# Nanobody edits against a Glycomyces WXG100 protein

The target is a WXG100 family type VII secretion target from Glycomyces.

Target sequence: MASTAEIKAQIQSAIEQVNEAAASLGNAQSQTDTAIGTGAGATQETSSSLPGEALGQWQQAKERLEEALNLYQAGAETFEQYINTI

Starting nanobody (both chains numbered sequentially): EVQLQASGGGLVQAGGSLRLSCAASGRTFGIFNTAWFRQAPGKEREFVTAISRKTGTTSYTDSVKGRFTISRDNAKNTVYLEMNSLKPEDTAVYYCATSVLVSILRARSESGIDYWGQGTQVTVSS

All structures and outcomes here are computed, and none has been tested experimentally.

## Round 1: S103N+L105F

In the binder's CDR3, S103 hydrogen-bonds to target E80, and L105 rests against it. The starting design is predicted to bind better than this variant. The variant has no reliable pose, so neither edit can be singled out.

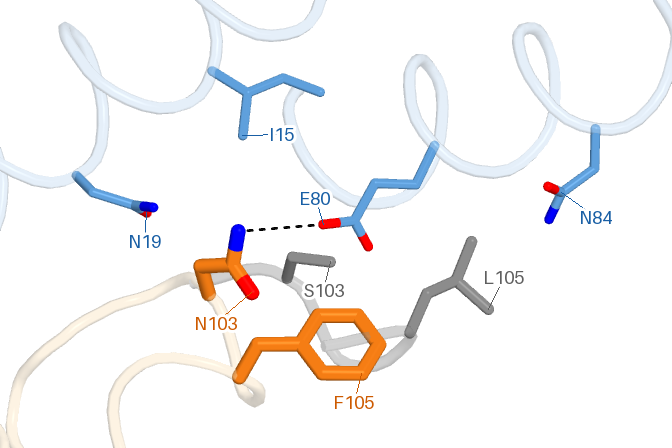
S103N+L105F near target I15, N19, E80 and N84, with old side chains gray, new ones orange and target residues blue. Dashes in these pictures mark polar contacts in a single prediction; the description keeps to bonds found in a majority of the models.

## Round 2: K54L+L105K

K54 in CDR2 salt-bridges to target E66 and lies against L69, N70 and Q73, while L105 touches E80. The pair leaves predicted binding about the same and is not kept. L54 retains most of the packing, K105 still meets E80, and binder R53 takes over the salt bridge, perhaps compensating.

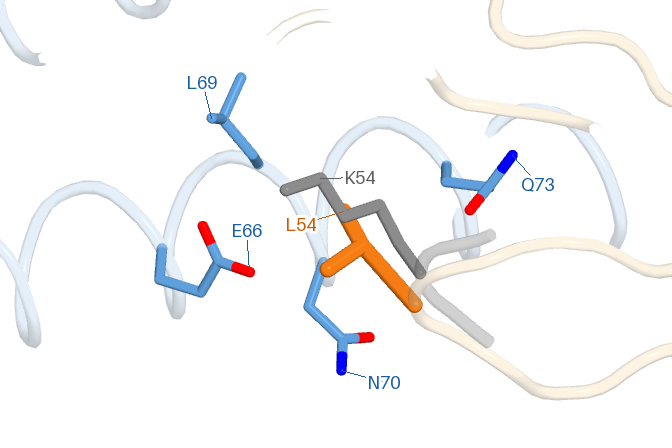
K54L beside target E66, L69, N70 and Q73.

## Round 3: F32N+T55V

F32 in CDR1 covers target A22, L69 and Q73. T55 in CDR2 touches Q73 and A74 and hydrogen-bonds to E77. Predicted engagement drops relative to the starting design. The pose is uncertain, but losing either the ring or the hydroxyl could be costly.

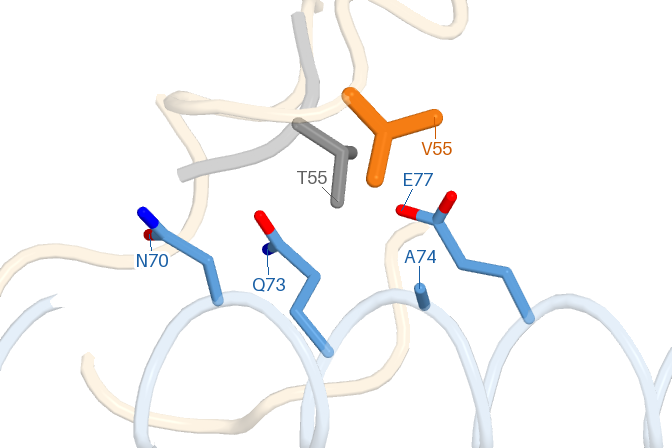
T55V beside target Q73, A74 and E77.

## Round 4: T57N+V102H

T57 in CDR2 hydrogen-bonds to target E77. V102 in CDR3 sits against N19 and A76, its backbone bonding to N19 and Q73. Modelled binding goes down, with no dependable placement. Histidine may be too bulky or polar here, though T57N could equally be responsible.

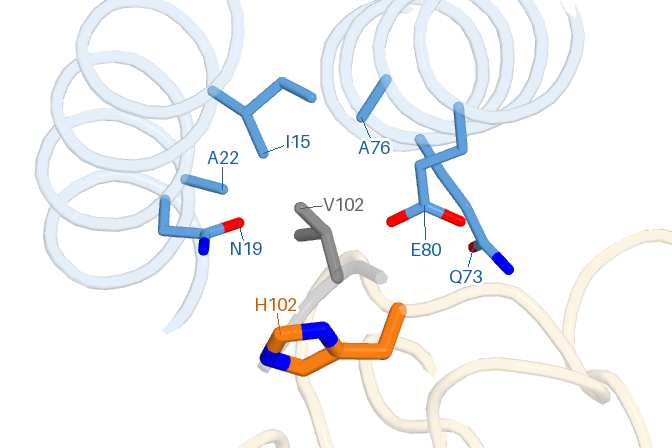
V102H among target I15, N19, Q73 and A76.

## Round 5: N33F+V102S

N33 in CDR1 hydrogen-bonds to target Q73, and V102 lies against N19 and A76. Of the two designs, the starting one is the better predicted binder. The variant's position is unresolved; possibly serine offers too little packing, or the new ring does not fit.

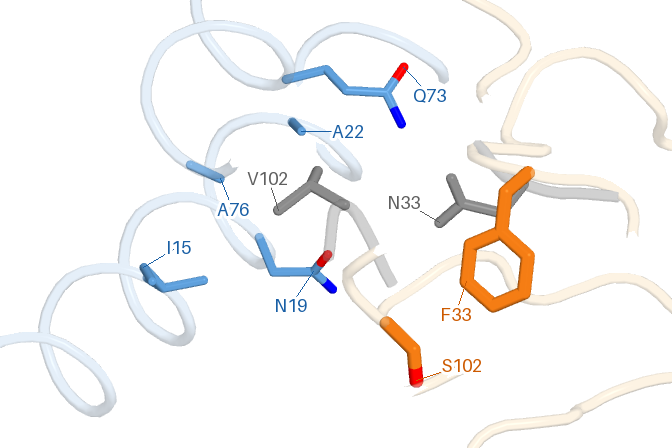
N33F+V102S laid onto the earlier design's pose, near target N19, Q73 and A76.

## Round 6: R53K+V102I

R53 in CDR2 only grazes target Q73, while V102 touches N19 and A76. These edits greatly improve predicted binding, giving a new best design so far. I102 keeps the backbone bonds and also reaches target I15 and V18, whereas K53 stays peripheral. Extra hydrophobic contact is the likely reason, though the edits are not separated.

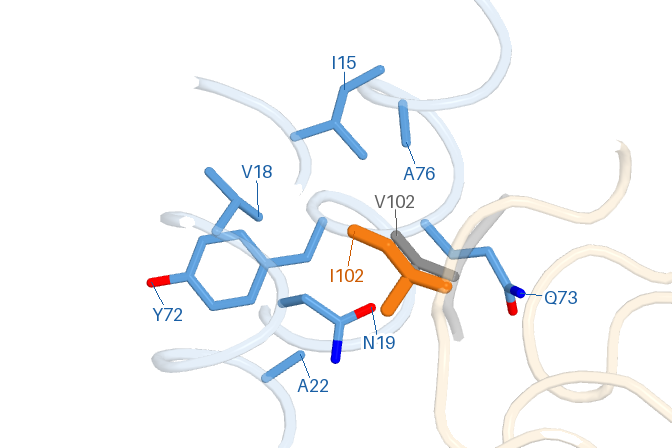
V102I among target I15, V18, N19 and A76.

## Round 7: K53V+I104V

Binder K53 skims target Q73, and I104 in CDR3 skims E80. Computed engagement is reduced relative to the best design so far. Both valines remain marginal, but binder I102 loses target V18, suggesting an indirect shift in the loop.

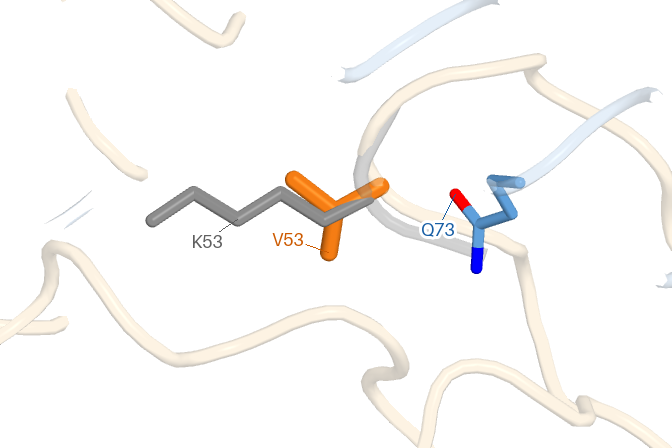
K53V near target Q73.

## Round 8: V100S+S103N

V100 in CDR3 bonds to target N19 through its backbone, and S103 hydrogen-bonds to E80. Predicted binding falls. Both bonds survive, and N103 even adds packing with I15 and E80, so the contacts do not explain the loss.

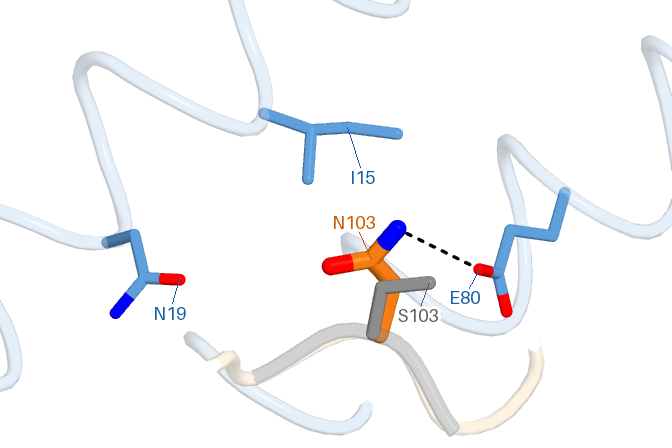
S103N beside target I15, N19 and E80.

## Round 9: K53R+L101G

Binder K53 and CDR3's L101 make only glancing contact, with target Q73 and N19 respectively. The best design so far is predicted to bind far better than this variant, which cannot be placed reliably. Glycine may loosen CDR3, but the return of arginine may also matter.

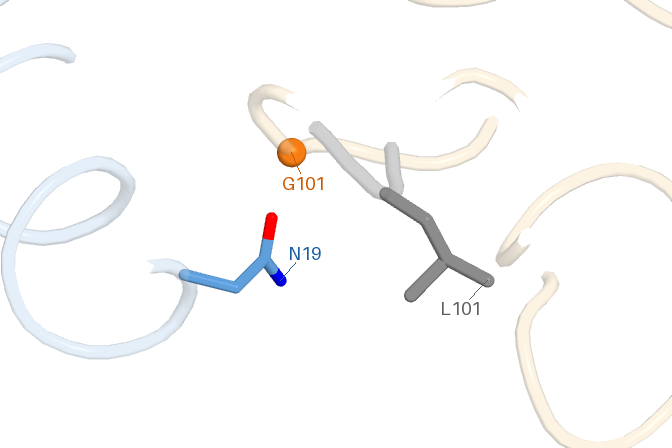
L101G near target N19.

## Round 10: T57S+I102V

Binder T57 both touches and hydrogen-bonds to target E77, and I102 meets I15, V18, N19 and A76. The pair weakens predicted binding. S57 keeps the bond but loses the packing, and V102 no longer reaches I15 or V18. Each edit removes a methyl group, and either could account for the drop.

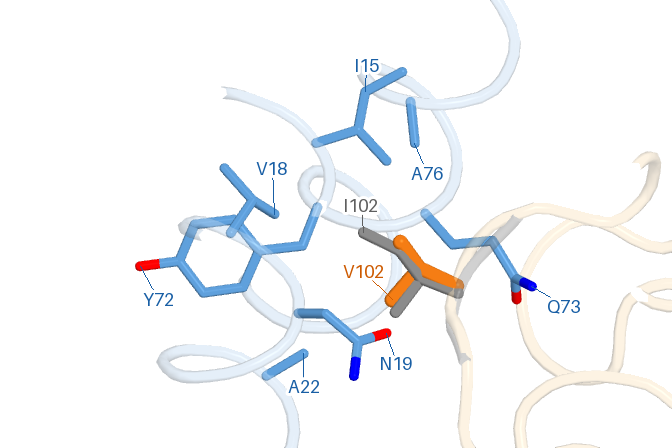
I102V among target I15, V18, N19 and A76.

## Round 11: F29S+K54Y

F29 in CDR1 lies along target G26, N27 and S30. Binder K54 salt-bridges to E66 and touches L69 and Q73. Modelled engagement improves, and this becomes the best design so far.

S29 touches only G26, while Y54 spreads across E66, L69, N70 and Q73. Binder I102 trades I15 and V18 for Y72 and Q73, and F32 trades Q73 for A23. The broad ring may outweigh the lost salt bridge, or the gain may come from this resettling.

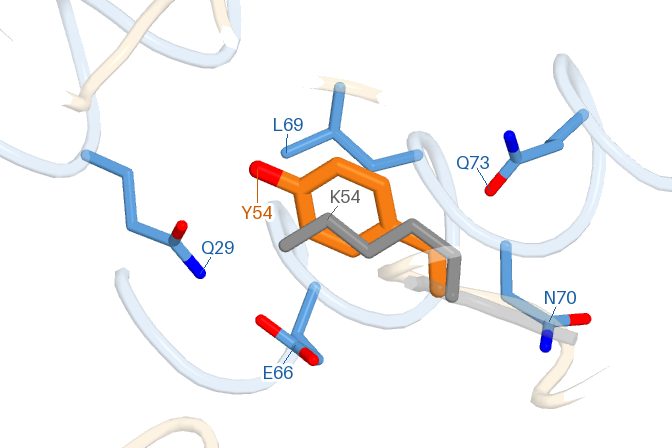
K54Y beside target E66, L69, N70 and Q73.

## Round 12: N33I+S103T

Binder N33 now only brushes target Q73, and S103 hydrogen-bonds to E80. Predicted binding goes up, and both edits are carried forward. T103 keeps the bond and adds packing against A76, E77 and E80, plausibly through its extra methyl. Binder R106 gains target I15. I33 hardly meets the target, so any contribution is probably indirect.

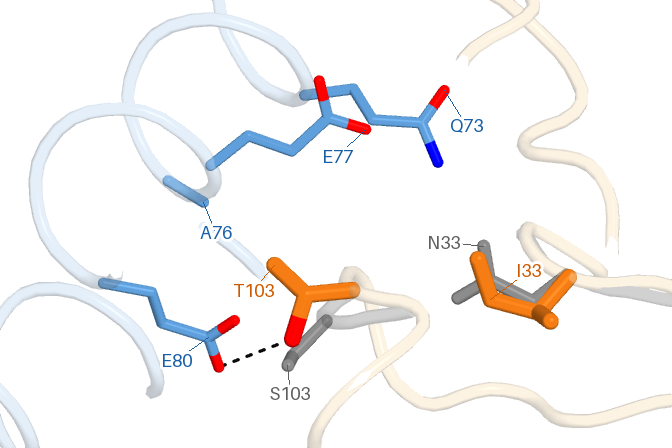
N33I+S103T near target Q73, A76, E77 and E80.

## Round 13: I33N+I102V

Binder I33 grazes target Q73, while I102 in this design sits against V18, N19, Y72 and Q73. Of the two, the best design so far is by far the stronger predicted binder. V102 loses V18 and Y72 but picks up A76. Binder S52 loses packing with Q73, and T57 and T103 with E77, suggesting a wider loosening.

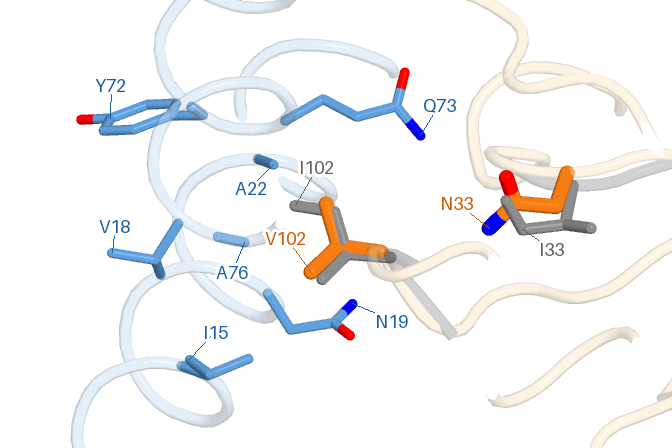
I33N+I102V with target V18, N19, Y72 and Q73.

## Round 14: T55L+T103W

These binder threonines both pack and hydrogen-bond, T55 at target E77 and T103 at E80. Replacing them sharply weakens predicted binding. Both glutamate bonds vanish, as does the one from binder S52 to E77, although W103 reaches I15. Larger hydrophobic groups seem poor substitutes for hydroxyls beside these carboxylates.

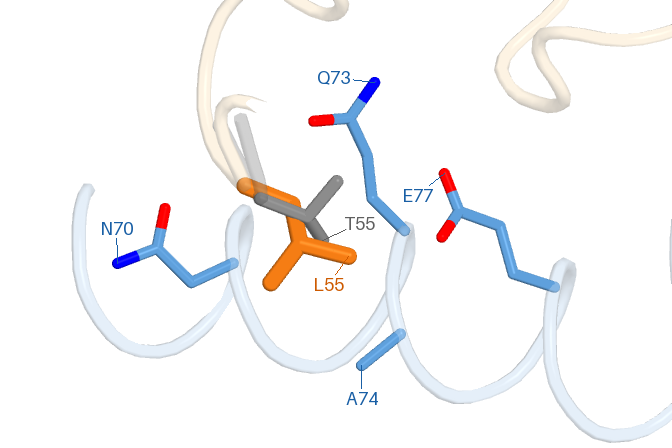
T55L beside target Q73, A74 and E77.

## Round 15: Y54L+L105H

Binder Y54 covers target E66, L69 and N70, and L105 leans on E80. Computed engagement is greatly reduced, and no trustworthy pose emerges. Leucine at 54 was tolerated in round 2, so the cause may be H105 or the loss of a ring this design now relies on.

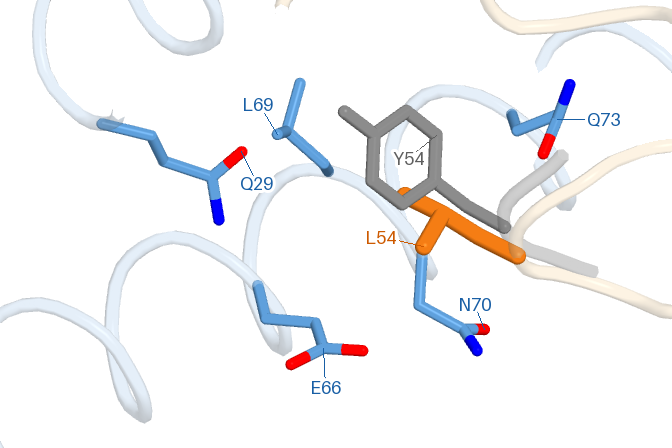
Y54L beside target E66, L69 and N70.

## Round 16: Y54H+I102T

Binder Y54 lies over target E66, L69 and N70, and I102 against V18, N19, Y72 and Q73. Predicted binding falls steeply. H54 keeps much of the packing and hydrogen-bonds to E66, but T102 packs only with N19, and binder R106 loses I15. The polar threonine is the likelier culprit, though it is not tested alone.

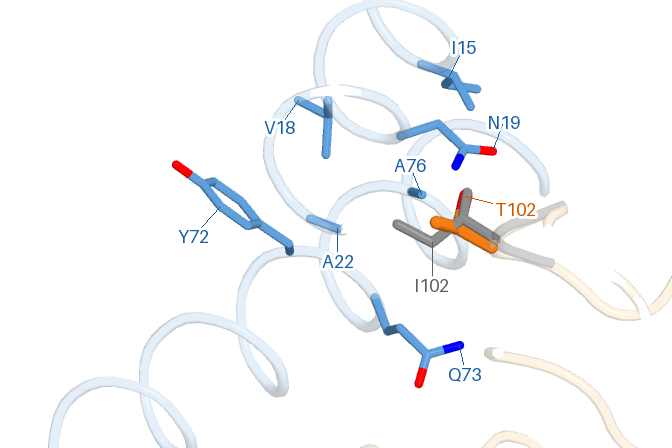
I102T among target V18, N19, Y72 and Q73.

## Round 17: I102V+R106P

Binder I102 touches target V18, N19, Y72 and Q73. R106 in CDR3 rests on I15 and salt-bridges to E16. Neither design is clearly the better predicted binder, so the edits are not kept.

V102 loses V18 and Y72, P106 gives up the arginine's contacts, and binder Y54 gains a hydrogen bond to target Q29. That bond, or a stiffer loop, may compensate. Valine can evidently serve at 102, hinting that I33N mattered in round 13.

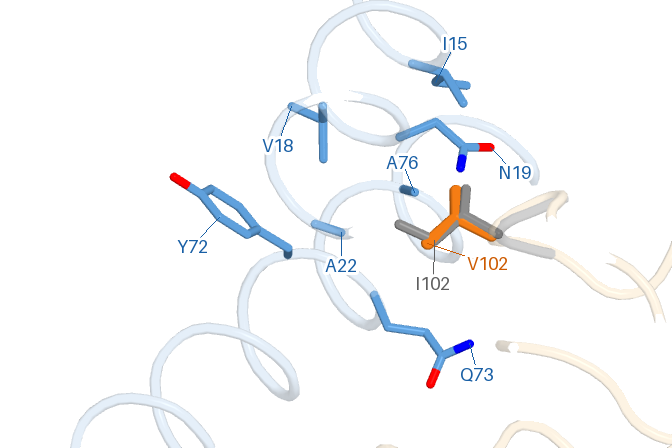
I102V among target V18, N19, Y72 and Q73.

## What this target wants

The overall best comes from round 12. It carries F29S+N33I+R53K+K54Y+V102I+S103T and is predicted to bind far better than the start, with a confidently modelled interface.

Final sequence: EVQLQASGGGLVQAGGSLRLSCAASGRTSGIFITAWFRQAPGKEREFVTAISKYTGTTSYTDSVKGRFTISRDNAKNTVYLEMNSLKPEDTAVYYCATSVLITILRARSESGIDYWGQGTQVTVSS

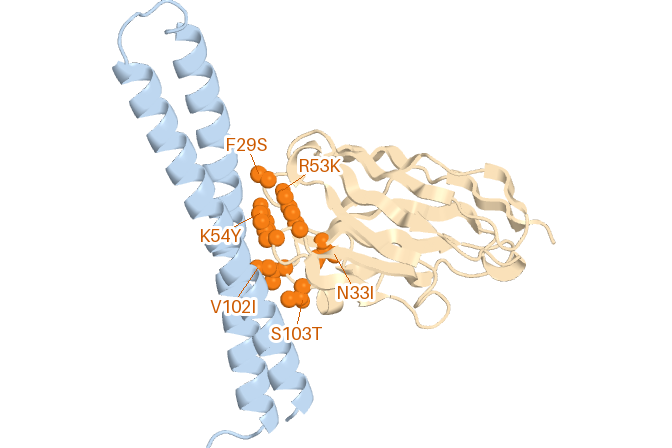
The final complex, with the target pale blue, the binder pale orange and side chains changed from the start as orange spheres.

The predictions favor a binder that spans the target's helices, anchored by backbone hydrogen bonds to N19, N70 and Q73. Every edit came paired, so individual preferences are inferences.

Binder position 102 favors a branched hydrophobic side chain against target V18, N19 and Y72, preferably isoleucine, though valine sometimes suffices. Tyrosine suits 54, over target E66, L69 and N70, where a salt bridge appears dispensable. The target's E77 and E80 favor small hydroxyl residues: binder S52, T55 and T57 for the former, T103 for the latter. The best design also keeps F32 against target A22 and A23, small S29 by G26, and L105 on E80.

The predictions disfavor polar residues at 102, bulky replacements at 55 and 103, and trading away the hydroxyls that face the glutamates. They also argue for care with binder I33, K53 and L101, which hardly touch the target yet were changed in some of the largest predicted losses.